# Mutating an antibody Fv against ZapA

The target is the bacterial cell division protein ZapA.

Target sequence: MRSFNLKILGTEVSFKSEADHDTVERAKTLVEERYETLYSPGMPISKEKLLTFLVLGLADDYLQTAEKLQALEERLQRLTMRVEGCTEDPAAPQE

Starting Fv, numbered sequentially along each chain: VH: QVQLQQSGPGLVKPSQTLSLTCAISGDSVSSSGVFWNWIRQSPSRGLEWLGRILYLERWFNDYALSVKSRITINPDTSKNQFSLQLNSVTPEDTAVYYCARLEWRENSASAIWGQGTLVTVSS VL: DIQMTQSPSSLSASVGDRVTITCRASQTVEKLLAWYQQKPGKAPKLLIYAATSLQSGVPSRFSGSGSGTDFTLTISSLQPEDFATYYCQQFYDGGTFGQGTKVEIK

All structures and effects here come from computational prediction, and real binding may differ.

## Trial 1: heavy R58K and light Y92H

Together, heavy R58K and light Y92H leave computed binding about level, so the starting design remains the reference. In CDR-H2, lysine keeps arginine's salt bridges to target D60 and D61 and avoids its close approach to the like-charged R34. In CDR-L3, histidine preserves the packing and backbone hydrogen bond with target S46. Light E30, however, moves near target E48, so one repulsion may replace another.

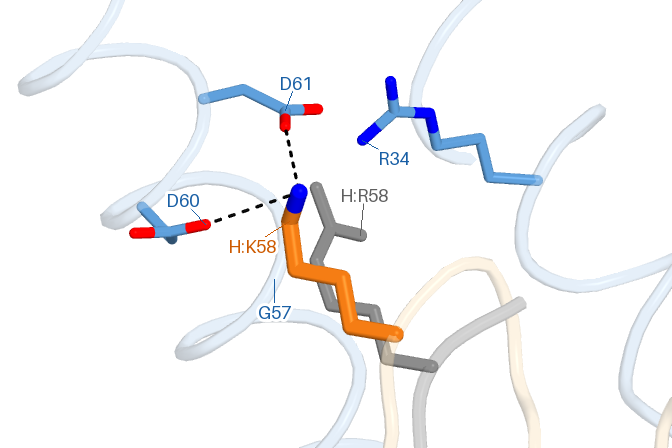
Heavy R58K beside target R34, G57, D60 and D61, with the old side chain gray, the new one orange and target residues blue. Dashes in these pictures mark polar contacts in a single prediction; the discussion ignores those that don't recur across predictions.

## Trial 2: heavy F35H and light L32D

With heavy F35H and light L32D, predicted binding is far weaker. In the reference, both residues, from CDR-H1 and CDR-L1, rest against target loop residues P44 and I45. The variant cannot be placed reliably on ZapA. Polar or charged groups probably suit this nonpolar patch poorly, though the two effects cannot be separated.

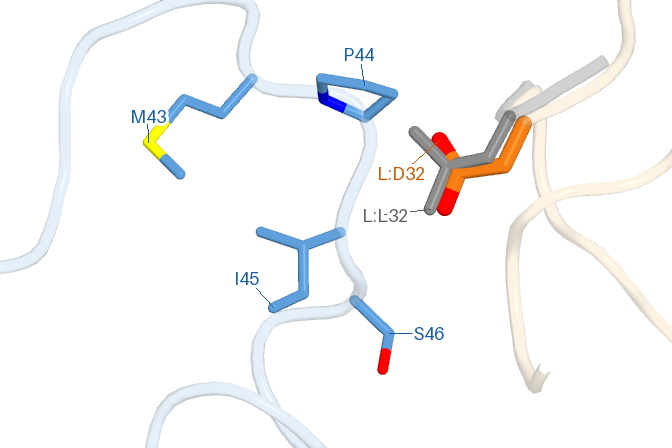
Light L32D near target M43, P44, I45 and S46, with the variant overlaid on the earlier pose.

## Trial 3: heavy L56G and heavy E57Q

The modelled interaction gets stronger with heavy L56G and E57Q, and this variant becomes the reference. Glycine gives up leucine's packing against target L38, M43 and F53, while glutamine trades a salt bridge to target R34 for a hydrogen bond. Meanwhile, heavy F60 reaches target L38 and G57, and heavy R52 hydrogen-bonds to the target P44 backbone. Removing bulk may let CDR-H2 settle better, but neither mutation is tested alone.

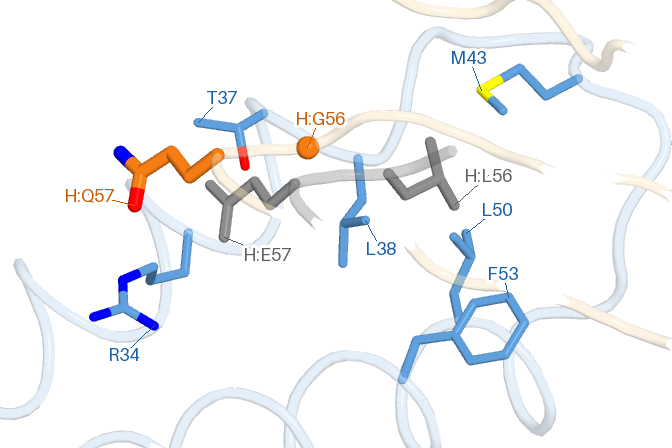
Heavy L56G and E57Q with target R34, T37, L38, M43, L50 and F53.

## Trial 4: heavy R58K

On its own, heavy R58K is superior by the score and joins the reference. Lysine retains the packing on target G57 and D60 and the salt bridges to D60 and D61, without crowding R34. Relief of that repulsion is the likely benefit. In trial 1, the different background or the accompanying light Y92H may have masked it.

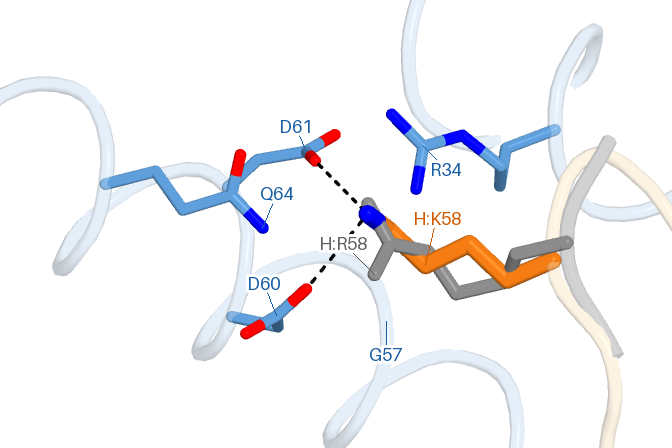
Heavy R58K among target R34, G57, D60, D61 and Q64.

## Trial 5: heavy E106T and light F91W

Computed binding goes down sharply when heavy E106T is paired with light F91W. In CDR-H3, threonine loses the backbone hydrogen bond to target P41 and only grazes the loop. In CDR-L3, tryptophan still meets target P44, but heavy R52 loses its bond to that proline's backbone. Either mutation could be responsible.

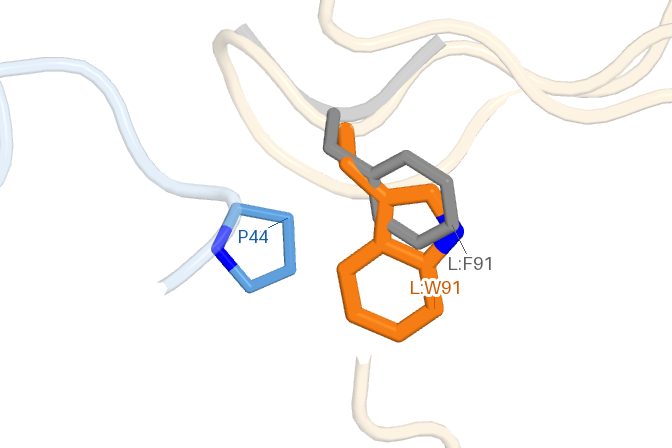
Light F91W against target P44.

## Trial 6: light F91W

Light F91W alone makes the modelled interaction much weaker, so heavy E106T is not needed to explain the previous drop. Tryptophan contacts target P44 as phenylalanine does, yet the heavy R52 bond disappears again and light L32 stops packing on target S46. The larger ring may disturb the fit around the loop.

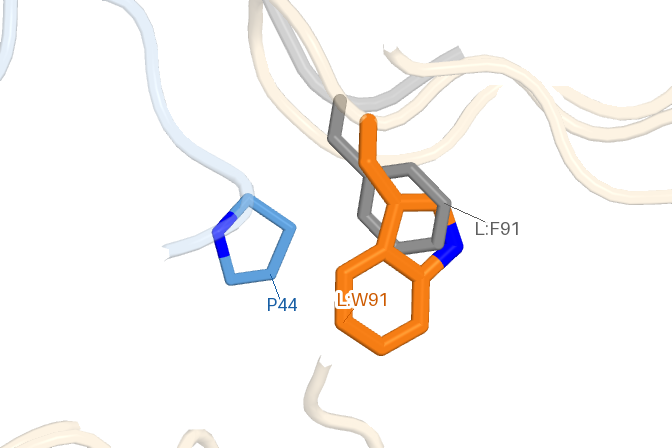
Light F91W and target P44.

## Trial 7: light D93S

Light D93S makes little difference to predicted binding, and the reference stands. This CDR-L3 position loses its salt bridge to target K49, while heavy G56 gains a backbone hydrogen bond to target T37. The bridge may be dispensable because heavy D62 also pairs with K49, or the new bond may compensate.

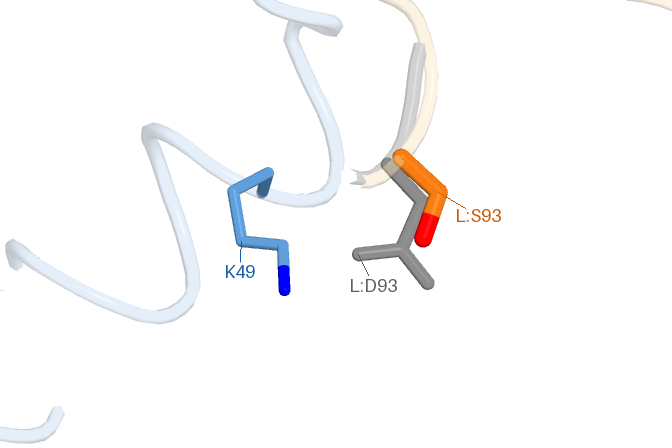
Light D93S beside target K49.

## Trial 8: heavy E106Q

After heavy E106Q, computed binding is essentially unchanged, and the mutation is not kept. The hydrogen bond to target P41 joins two backbones and survives, which suggests that glutamate's charge matters little here.

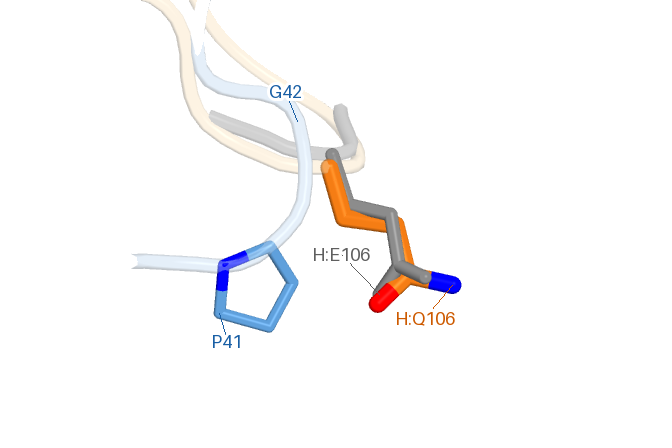
Heavy E106Q next to target P41 and G42.

## Trial 9: light F91W and light Y92H

The combination of light F91W and Y92H is far inferior by the score. Histidine adds a backbone bond to target S46 but lacks the hydrogen bond that tyrosine now makes to target E48. Tryptophan, still on target P44, is the likelier cause given trial 6. The heavy R52 bond persists here, so its loss cannot fully explain tryptophan's cost.

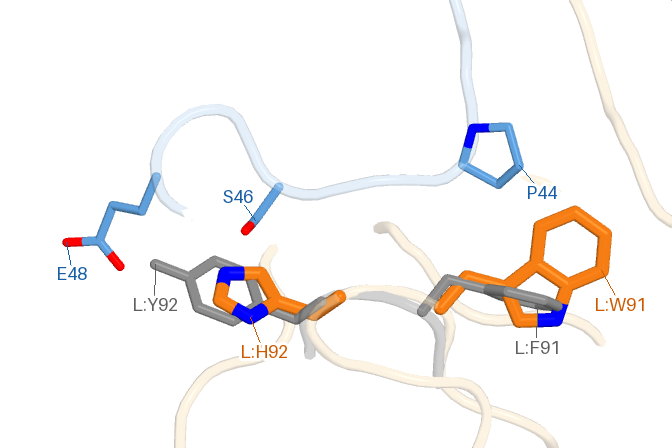
Light F91W and Y92H with target P44, S46 and E48.

## Trial 10: light Y92K

Predicted binding is weaker with light Y92K. Lysine keeps the contacts with target S46 but loses the hydrogen bond to E48, and forms no salt bridge despite its complementary charge. Tyrosine's rigid ring probably positions a donor better than a flexible chain can.

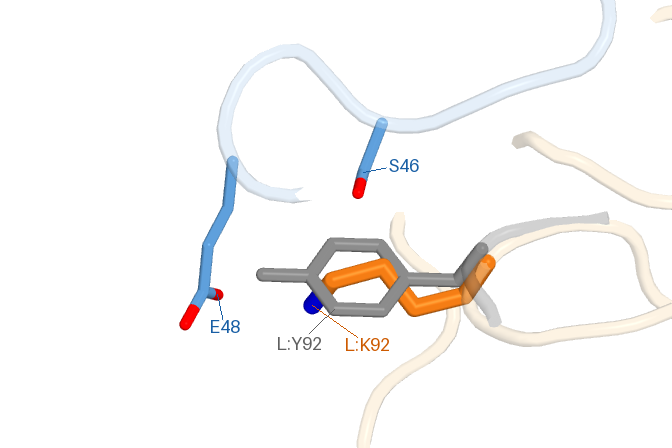
Light Y92K near target S46 and E48.

## Trial 11: heavy L54W

Heavy L54W sends computed binding down. In CDR-H2, leucine packs against target M43 and F53, whereas tryptophan touches I45 and F53. Nearby, heavy Q57 and K58 lose their packing on target R34 and D60, respectively, suggesting that the bulky ring shifts the loop.

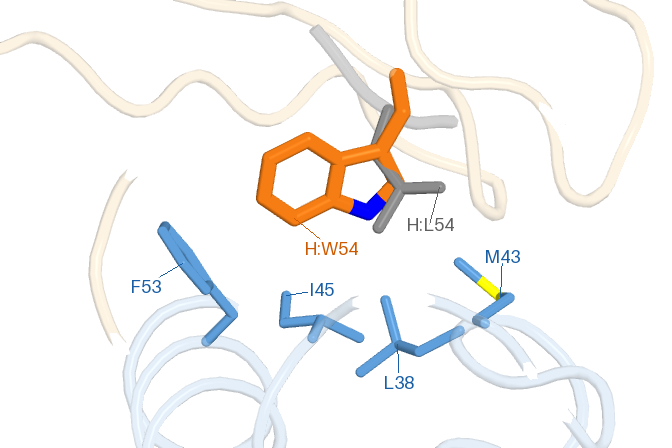
Heavy L54W among target L38, M43, I45 and F53.

## Trial 12: heavy L54I and light F91W

With heavy L54I and light F91W, the modelled interaction gets much weaker. Isoleucine preserves leucine's contacts with target M43 and F53. Tryptophan stays on target P44, but heavy F35 and R52 both lose hold of that proline. The drop resembles that from light F91W alone and reveals little about isoleucine.

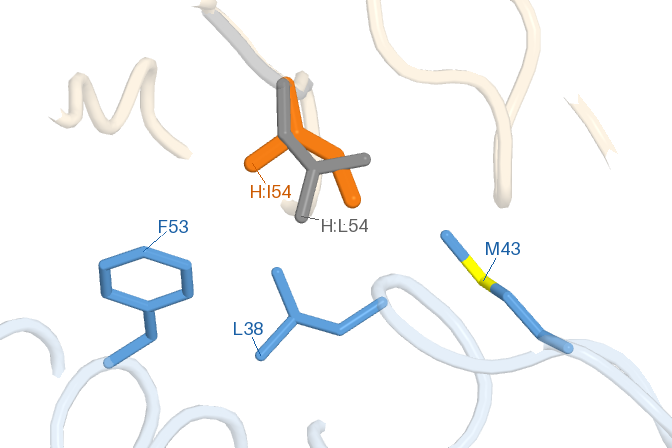
Heavy L54I with target L38, M43 and F53.

## Trial 13: heavy R52Q and light Y92H

A variant carrying heavy R52Q and light Y92H is inferior by the score. In CDR-H2, the shorter glutamine makes no lasting contact, giving up arginine's bond to the target P44 backbone. Histidine holds target S46 but again misses E48. Either lost hydrogen bond could contribute.

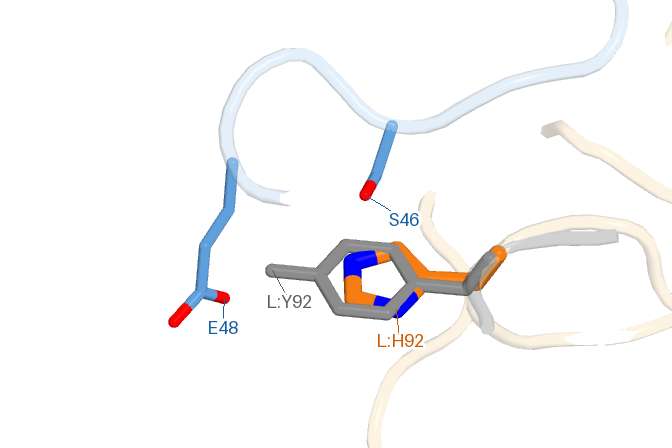
Light Y92H beside target S46 and E48.

## Trial 14: heavy F35H and heavy F60I

Computed binding falls steeply for heavy F35H plus F60I. Histidine keeps target M43 and I45 but loses P44. In CDR-H2, isoleucine retains only target F53, leaving L38 and G57, and heavy L54 also slips off F53. Reduced nonpolar packing plausibly explains the result, though each mutation's share is unknown.

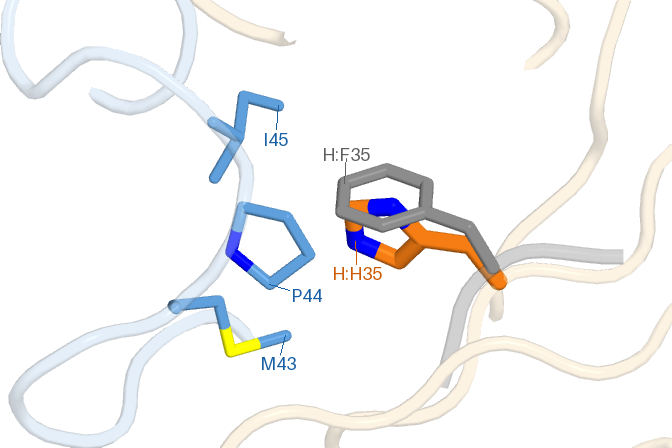
Heavy F35H against target M43, P44 and I45.

## Trial 15: heavy S32Q and heavy L54I

Heavy S32Q and L54I give stronger predicted binding and enter the reference. In CDR-H1, the longer glutamine packs against target T37, which serine only brushes. Isoleucine keeps target F53 and exchanges M43 for L38, while heavy G56 gains a backbone bond to T37. A closer fit to this helix may explain the gain, which belongs to the pair.

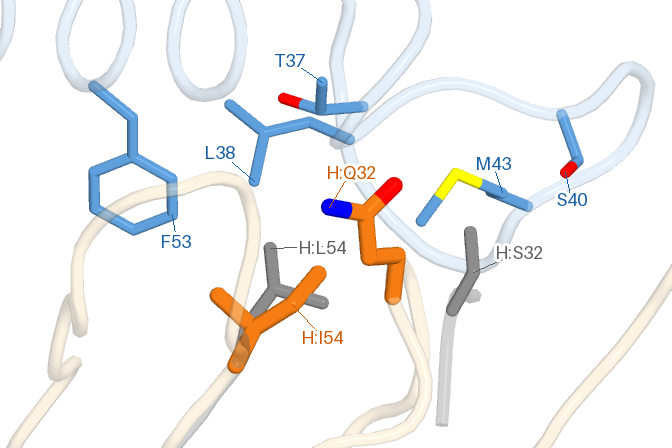
Heavy S32Q and L54I with target T37, L38, S40, M43 and F53.

## The final design

The best design carries heavy S32Q, L54I, L56G, E57Q and R58K, with the light chain unchanged. Its predicted binding is far stronger than the starting design's, although confidence in the modelled interface is only moderate.

Final Fv: VH: QVQLQQSGPGLVKPSQTLSLTCAISGDSVSSQGVFWNWIRQSPSRGLEWLGRIIYGQKWFNDYALSVKSRITINPDTSKNQFSLQLNSVTPEDTAVYYCARLEWRENSASAIWGQGTLVTVSS VL: DIQMTQSPSSLSASVGDRVTITCRASQTVEKLLAWYQQKPGKAPKLLIYAATSLQSGVPSRFSGSGSGTDFTLTISSLQPEDFATYYCQQFYDGGTFGQGTKVEIK

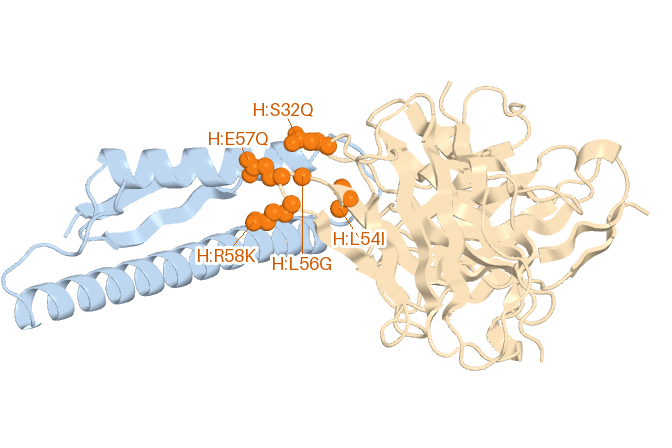
The final complex, with the target pale blue, the binder pale orange and mutated side chains as orange spheres.

## What ZapA wants from a binder

Around the target's M43–S46 loop, the predictions favor nonpolar side chains at heavy F35, light L32 and light F91, with heavy R52 bonding to the P44 backbone. They also favor light Y92, which spans target S46 and E48.

Along the helices, they favor heavy F60 and a medium-sized aliphatic residue at heavy 54 against target L38 and F53. Lysine at heavy 58 suits target D60 and D61 while avoiding R34. Heavy G56 with Q57, and heavy Q32 with I54, are supported only as pairs. The negative charges at light 93 and heavy 106 each appear optional.

The predictions argue against tryptophan at light 91 or heavy 54 and lysine at light 92. Less directly, they also discourage polar replacements facing target P44 and I45.